The target is adenylate kinase from a Marinimicrobia bacterium: MRLIFIGPPGVGKGTQATLIKDHFDILHLSTGDILREEIAQQSGVGIKATSFMDRGHLVPDNILLEMMEKRLQQPDAENGYLLDGFPRTIPQAEGLDDILERTKQILDAVVSIKLDTDTIVKRLSSRRS

The starting design is a 63-residue minibinder: MIKIYVRKNFKEAEFPILLENGKPKVLVIKLVNGKLKVWPPSVPEKDASEDASPYGLEFEIIN

The site combines a strand edge with the helices on either side. Binder Lys3 and Tyr5, on the first strand, make backbone hydrogen bonds with target Ser112 and Val110. The binder's second strand lays Phe15, Pro16 and Leu18 along the target helix spanning Thr15 to Phe24, while its C-terminal end meets the target helix carrying Asp118, Val121, Lys122 and Ser125.

Nothing here is measured in a lab: the structures are predictions, and each effect is computed from the modelled interface. Every step makes substitutions in the baseline, the best binder design so far.

## Step 1: Val26Leu + Val43Glu

Binder Val26, on the third strand, rests against target His23, while Val43 lies in a loop with no lasting target contact. Benchmarked against the baseline, the double variant ranks higher for predicted binding, and both substitutions are carried forward.

Leu26 still meets target His23, Glu43 remains unengaged, and binder Ala13 now lies against target Phe24. The longer leucine may seat the binder better on this helix, but the two effects cannot be separated.

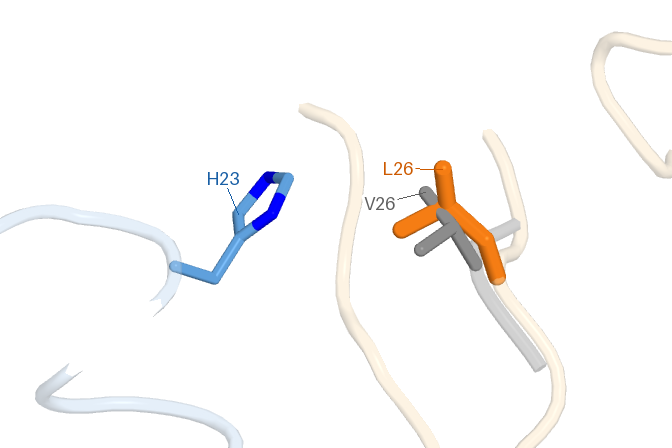
Val26Leu beside target His23, with the old side chain in gray, the new one in orange and the target in blue. Each close-up shows one of several predicted models, with close polar atoms joined by dashes; some don't hold up in repeat predictions, and the text doesn't count them.

## Step 2: Ile62Asp + Asn63Lys

In the binder's tail, Ile62 touches target Val121 and Ser125, and Asn63 meets that serine through packing and a backbone hydrogen bond. Applied to the baseline, the pair is predicted to strongly disfavor binding and is dropped.

Asp62 stays against target Ser125, but Lys63 disengages, and binder Tyr5 loses hydrogen bonds to target Thr117 and the Asp118 backbone. A carboxylate probably suits this partly nonpolar surface poorly, though either substitution could be responsible.

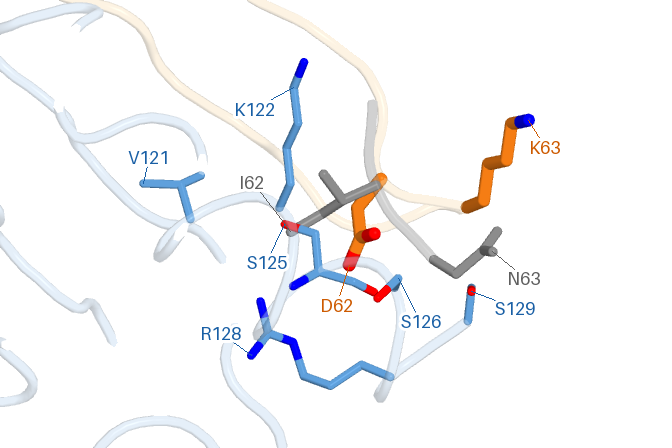
Ile62Asp + Asn63Lys with target Val121, Lys122, Ser125, Ser126, Arg128 and Ser129.

## Step 3: Ile4Leu

Binder Ile4, on the first strand, only grazes target Ala109, Val110 and Val111. The Ile4Leu substitution leaves predicted affinity about the same, so the baseline keeps isoleucine.

Leucine brushes the same residues just as lightly. With such loose contact, the branching of the side chain apparently matters little.

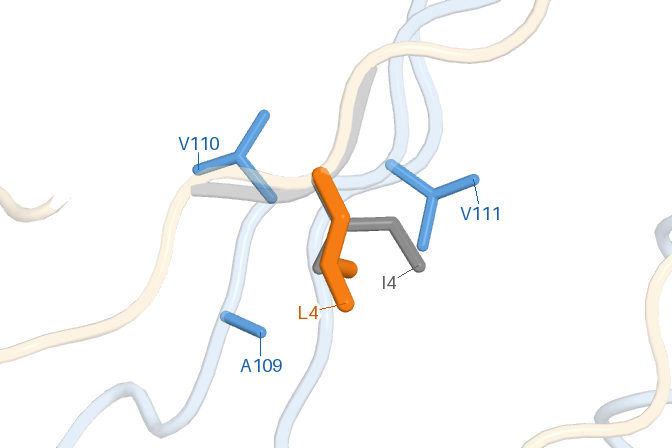
Ile4Leu opposite target Ala109, Val110 and Val111.

## Step 4: Phe59Leu

Binder Phe59 sits on the fifth strand and makes no persistent contact with the target. Compared with the baseline, the Phe59Leu variant ranks higher for predicted binding and takes its place.

Leu59 does not engage the target either, but binder Lys3 now packs against target Leu115, and binder Ile4 against target Val111. The effect looks indirect: a smaller side chain may let the binder's sheet settle differently against the target strand.

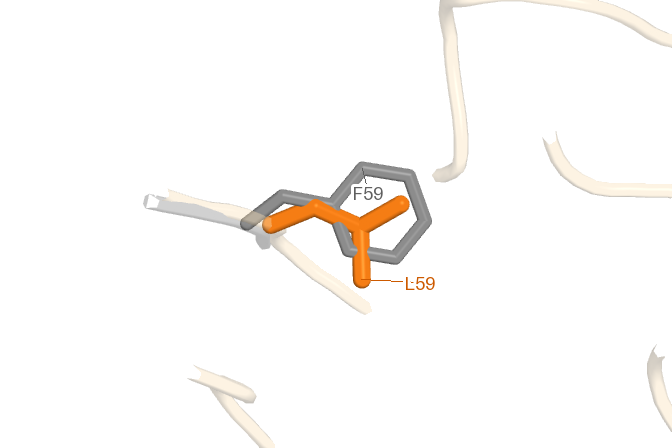
Phe59Leu, with no target residue near enough to draw.

## Step 5: Tyr5Phe

Besides pairing with the backbone of target Val110, binder Tyr5 lies against target Val110, Asp118 and Val121 and hydrogen-bonds to Thr117 and Asp118. Applied to the baseline, Tyr5Phe is roughly neutral for modelled binding and is not kept.

Phe5 retains the pairing and packing with target Val110 but gives up the rest, and binder Lys3 loses its salt bridge to target Asp118. Those polar interactions seem dispensable, perhaps because they barely repay the cost of displacing water.

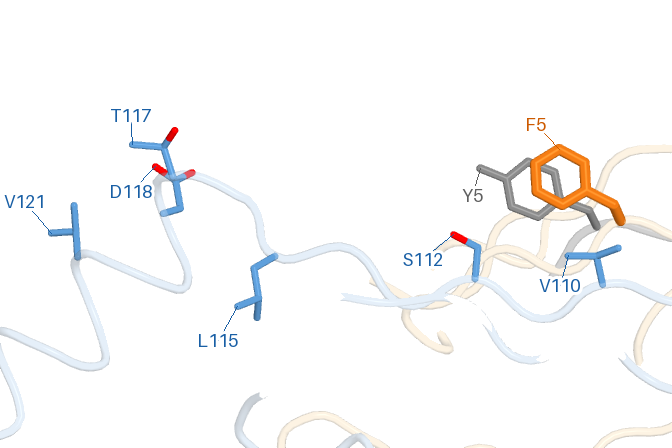
Tyr5Phe among target Val110, Ser112, Leu115, Thr117, Asp118 and Val121.

## Step 6: Ile2Val

Binder Ile2, early in the first strand, leans on target Gln16. The Ile2Val substitution leaves computed affinity essentially unchanged, and the baseline stands.

Valine, a carbon smaller, only skims target Gln16, Val111, Ser112 and Ile113, while binder Tyr5 gains a hydrogen bond to the target Asp118 backbone. The isoleucine contact is probably minor or easily offset.

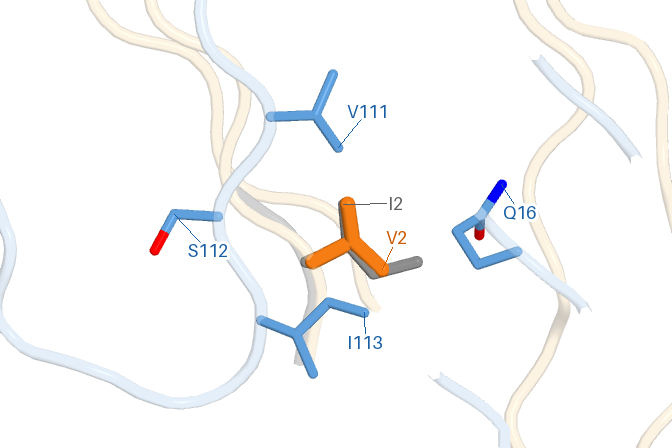
Ile2Val near target Gln16, Val111, Ser112 and Ile113.

## Step 7: Phe10Tyr + Phe15Asp

Binder Phe10, in a loop, just brushes target Asp108, while Phe15, on the second strand, nestles against target Leu3 and Phe24. Against the baseline, this variant ranks far lower for predicted binding and is discarded.

The binder can no longer be placed reliably, so there are no new contacts to read. Putting a charge in place of an aromatic ring on a hydrophobic patch is the likelier cause, although Phe10Tyr is not tested alone.

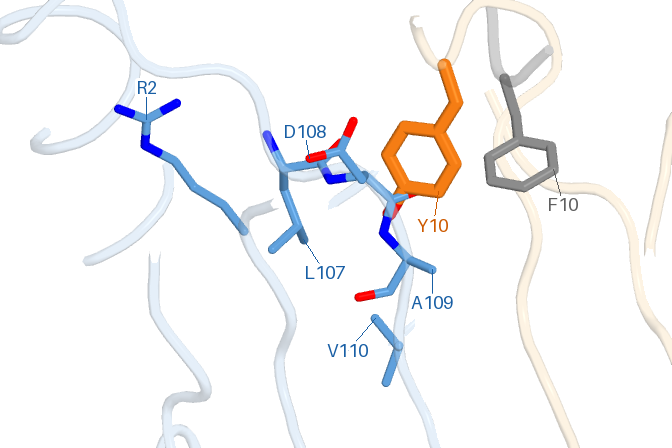
Phe10Tyr, with the variant overlaid on the baseline pose, near target Arg2, Leu107, Asp108, Ala109 and Val110.

## Step 8: Tyr5Trp

Binder Tyr5 spans from Val110 on the target strand to Asp118 and Val121 on the adjacent helix. Introduced into the baseline, Tyr5Trp is predicted to disfavor binding, so tyrosine stays.

Trp5 keeps the backbone pairing and lies against target Val110 and Ser112, losing the helix contacts. The salt bridges from binder Lys3 to target Asp118 and from binder Glu60 to target Lys122 both disappear. Phenylalanine lost the former without penalty, so the cost may come from the bulkier indole disturbing the fit around the latter.

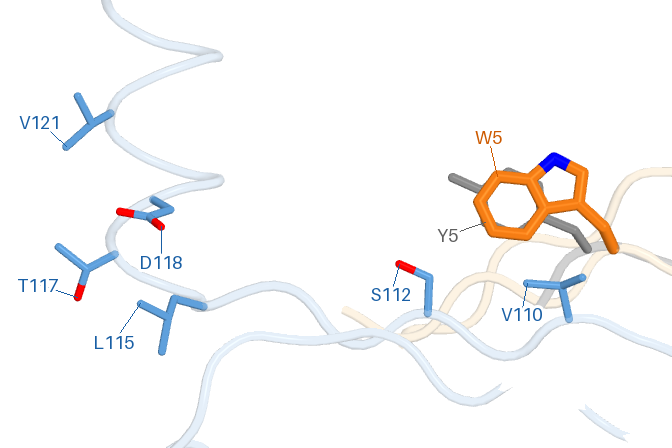
Tyr5Trp with target Val110, Ser112, Leu115, Thr117, Asp118 and Val121.

## Step 9: Ile62Leu

Binder Ile62 rests on target Val121 and Ser125. The Ile62Leu substitution boosts predicted affinity for the target and joins the baseline.

Leu62 keeps only the Ser125 contact, and binder Lys3 comes off target Leu115. Binder Arg7, however, now engages target Asp108 through a backbone hydrogen bond, packing and a salt bridge. Leucine's different branching may allow that loop to settle while the tail stays hydrophobic.

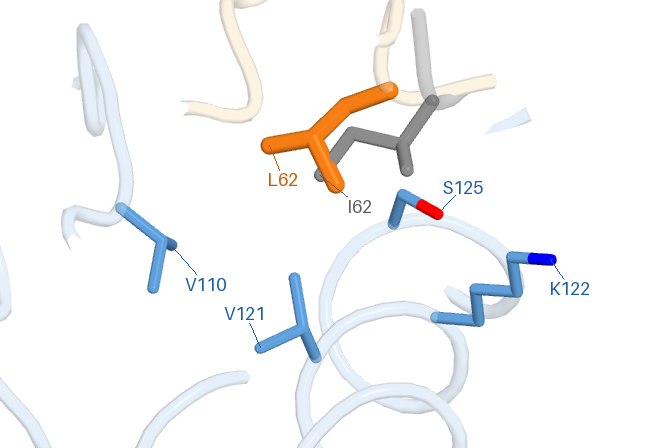
Ile62Leu beside target Val110, Val121, Lys122 and Ser125.

## Step 10: Lys11Glu

Binder Lys11 is a loop residue with no stable partner on the target. Benchmarked against the baseline, the Lys11Glu variant ranks about equally for predicted binding and is not adopted.

Glu11 finds no partner either, and the other contacts are unchanged. The reversed charge presumably faces solvent.

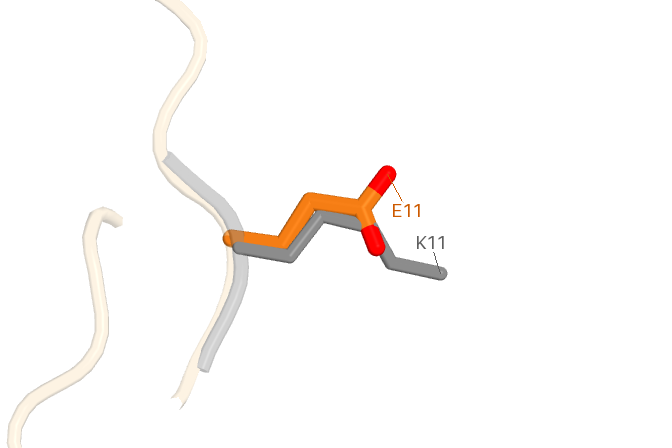
Lys11Glu, with no target residue within drawing range.

## Step 11: Glu60Pro

Binder Glu60, on the fifth strand, forms a salt bridge with target Lys122. Applied to the baseline, Glu60Pro strongly disfavors modelled binding and is rejected.

Pro60 has no sustained target contact, and binder Ile2 slips off target Gln16. Proline removes the charge, but it also lacks an amide hydrogen and restricts the backbone, so strand distortion may matter as much as the missing salt bridge.

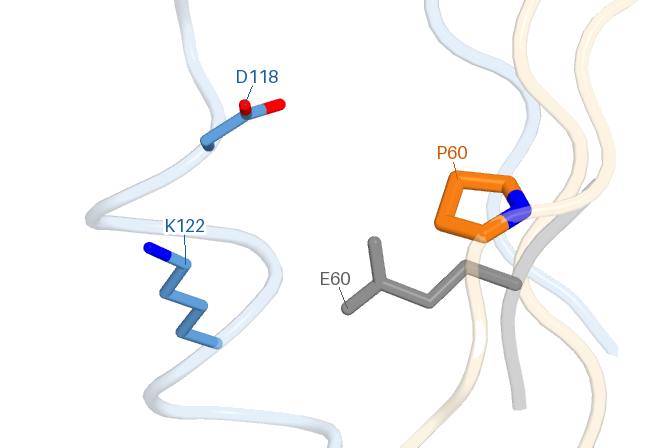
Glu60Pro facing target Asp118 and Lys122.

## Step 12: Phe15Tyr

In the current baseline, binder Phe15 packs against target Phe24. The Phe15Tyr substitution severely compromises predicted affinity, and phenylalanine stays.

Tyr15 still meets target Phe24, but binder Arg7 loses its packing and salt bridge with target Asp108. The only chemical difference is a hydroxyl, which suggests that this nonpolar patch offers it neither room nor a hydrogen-bonding partner.

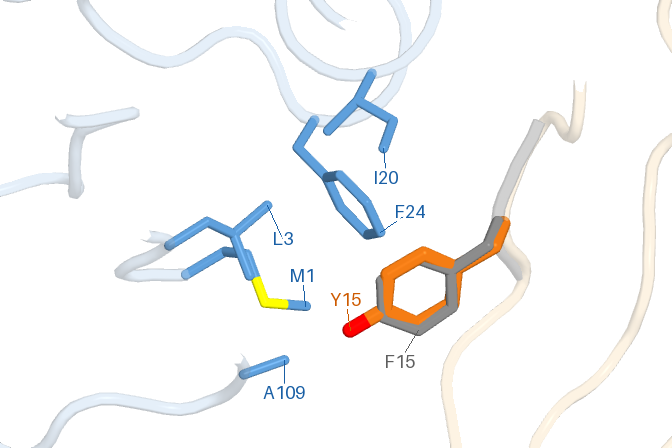
Phe15Tyr among target Met1, Leu3, Ile20, Phe24 and Ala109.

## Step 13: Arg7Phe + Leu18Tyr

Binder Arg7 touches target Ile106 and holds Asp108 by both backbone and side chain. Binder Leu18 lies on target Thr15 and Leu19, with a backbone hydrogen bond to Gln16. Set against the baseline, the double variant ranks lower for predicted binding and is dropped.

Phe7 keeps the backbone bond and spreads over target Leu107 to Val110 and Leu124 to Ser126, while Tyr18 reproduces the leucine's contacts. Broader packing may fail to replace the salt bridge, but the larger ring at binder position 18 could also contribute.

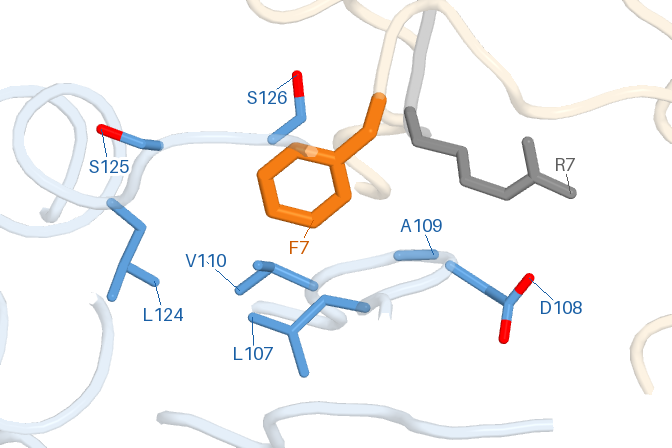
Arg7Phe with target Leu107 to Val110 and Leu124 to Ser126.

## Step 14: Pro16Tyr

Binder Pro16 fits against target Leu19, Ile20 and His23, and its backbone hydrogen-bonds to target Gln16. Made in the baseline, Pro16Tyr is predicted to disfavor binding heavily and is not retained.

No trustworthy bound arrangement emerges. The compact proline probably lets the strand approach the helix more closely than a large side chain can.

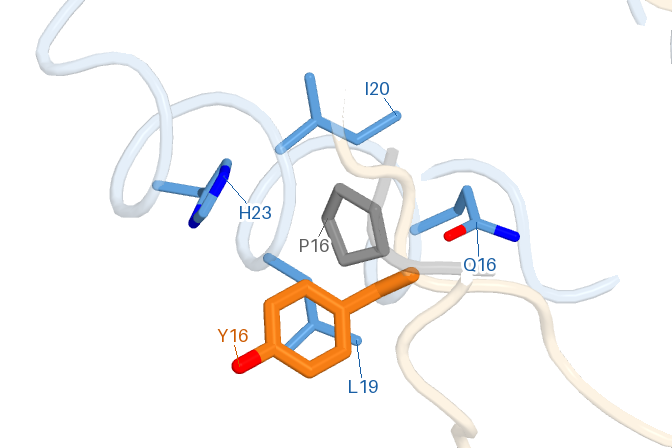
Pro16Tyr beside target Gln16, Leu19, Ile20 and His23.

## Step 15: Phe15Trp + Asn63Ile

Binder Phe15 sits against target Phe24, and the terminal Asn63 now only grazes target Ser125. Together, these substitutions sharply compromise computed affinity, and neither is kept.

The modelled complex is too uncertain to assign contacts. Given the tyrosine result, an oversized ring at binder position 15 is a plausible cause, but the terminal substitution cannot be excluded.

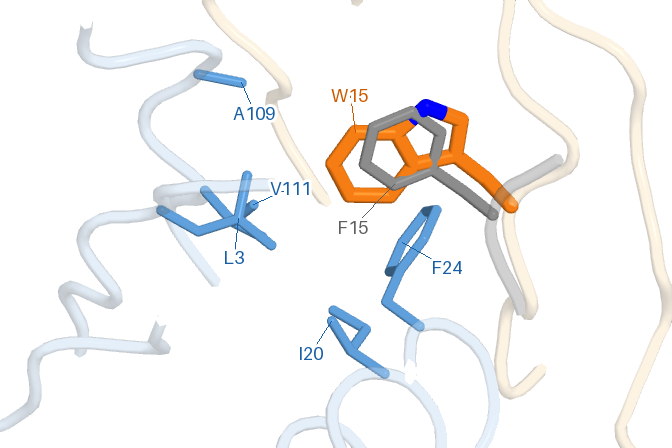
Phe15Trp among target Leu3, Ile20, Phe24, Ala109 and Val111.

## Step 16: Phe15Gly

This substitution removes the ring that binder Phe15 presents to target Phe24. Benchmarked against the baseline, the Phe15Gly variant ranks far lower for predicted binding and is set aside.

Again the binder has no dependable placement. Glycine would leave the hydrophobic patch uncovered and loosen the strand. Taken together, the variants here point to a need for a nonpolar group of about phenylalanine's size.

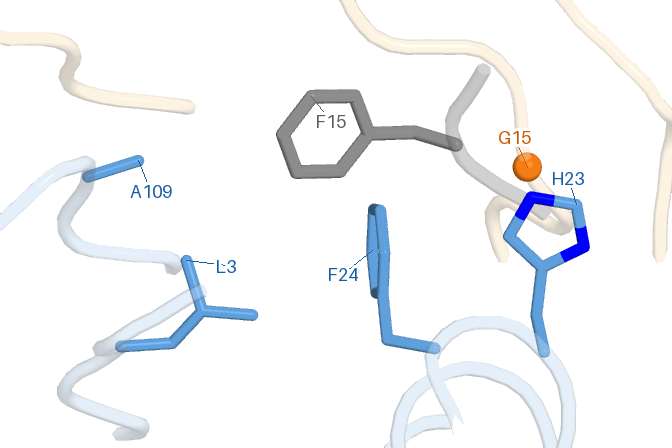
Phe15Gly, with the variant overlaid on the baseline pose, near target Leu3, His23, Phe24 and Ala109.

## Step 17: Leu62Tyr

Binder Leu62 lies against target Ser125. Applied to the baseline, Leu62Tyr is expected to disfavor binding, so leucine remains.

Tyr62 contacts target Val110 instead, and binder Arg7 loses its backbone bond, packing and salt bridge with target Asp108. These are the interactions that arrived with leucine, so the larger ring may be crowding the arginine's loop.

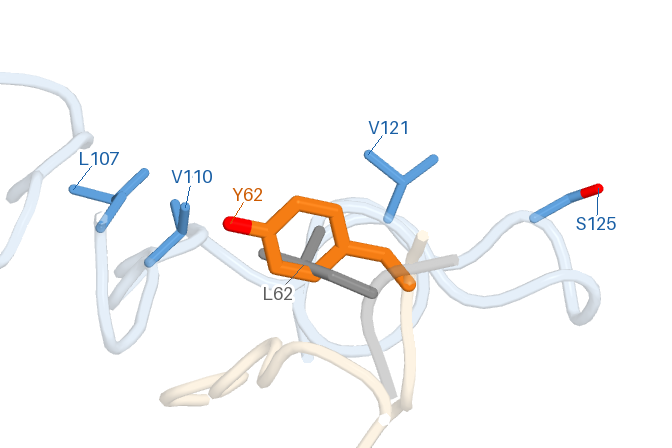
Leu62Tyr with target Leu107, Val110, Val121 and Ser125.

## Step 18: Asn63Asp

Binder Asn63 has only a glancing contact with target Ser125. The Asn63Asp substitution compromises predicted affinity and is not carried forward.

Asp63 touches that serine just as lightly, so local contacts do not explain the result. Binder Arg7 again lets go of target Asp108, perhaps because extra negative charge at the binder's terminus competes for the arginine.

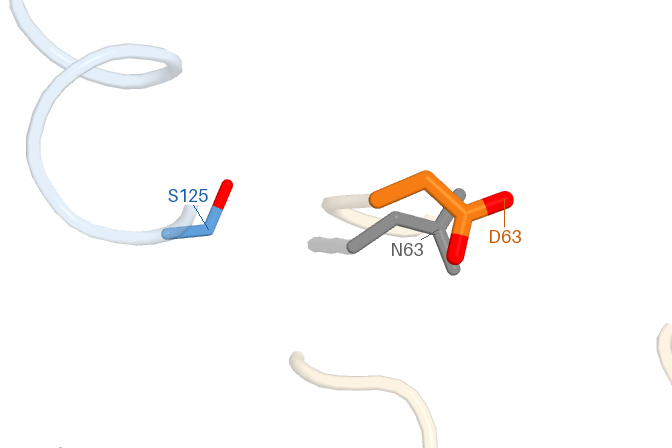
Asn63Asp next to target Ser125.

## Step 19: Tyr5Ile + Pro16Arg

Binder Tyr5 pairs with target Val110 and reaches Asp118 and Val121, while binder Pro16 meets target Gln16, Leu19, Ile20 and His23. Compared with the baseline, the double variant ranks far lower for predicted binding and is discarded.

The prediction settles on no reliable complex. A long, charged arginine probably fits the proline's niche poorly, in line with Pro16Tyr, although losing the aromatic ring at binder position 5 may add to the cost.

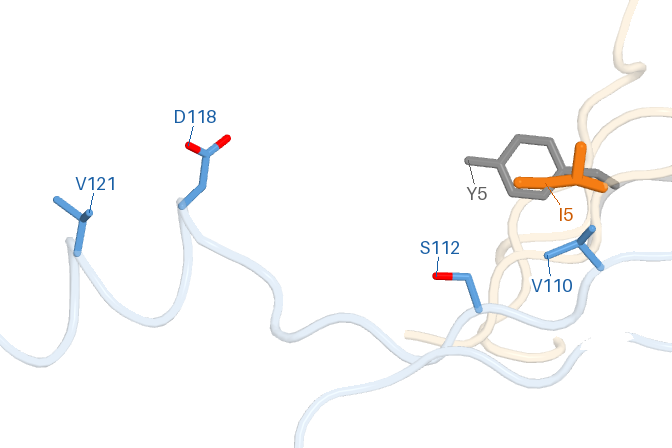
Tyr5Ile with target Val110, Ser112, Asp118 and Val121.

## The best design and what the target wants

The best design carries Val26Leu + Val43Glu + Phe59Leu + Ile62Leu: MIKIYVRKNFKEAEFPILLENGKPKLLVIKLVNGKLKVWPPSEPEKDASEDASPYGLELEILN

It ranks far above the starting design for predicted binding, and its interface is modelled with confidence.

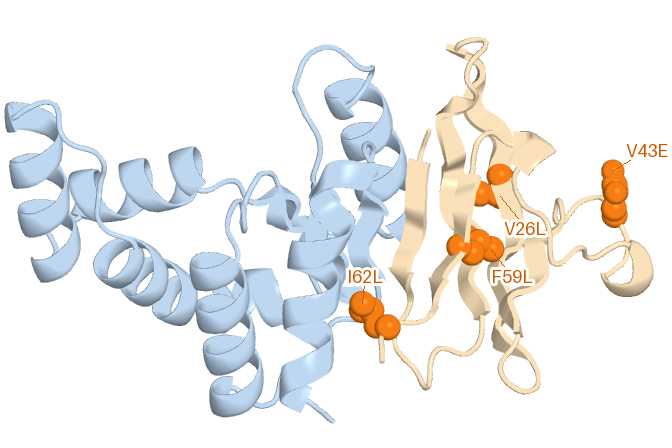
The whole final complex, with the target in pale blue, the binder in pale orange and the side chains that differ from the start as orange spheres.

The predictions favor a binder that pairs with the target's strand edge and fits closely against the flanking helices. The most demanding spot appears to be on the binder's second strand, with phenylalanine at position 15 against target Phe24 and a compact proline at 16 against target Leu19, Ile20 and His23. Every variant altering either fares far worse. Nearby, binder Leu18, Pro24 and Leu26 supply further nonpolar packing on that helix.

Along the strand edge, binder positions 3 and 5 provide backbone hydrogen bonds to target Ser112 and Val110. Binder position 5 accepts tyrosine or phenylalanine but does less well with tryptophan, and positions 2 and 4 tolerate conservative aliphatic swaps. The predictions also favor keeping two salt bridges, binder Arg7 with target Asp108 and binder Glu60 with target Lys122, although no step cleanly isolates either charge.

Leucine is favored at binder positions 59 and 62, apparently for its effect on contacts elsewhere. The changes to avoid in the binder are added polarity, added bulk or a missing ring at 15, large side chains at 16, proline at 60, tyrosine at 62 and acidic residues in the tail.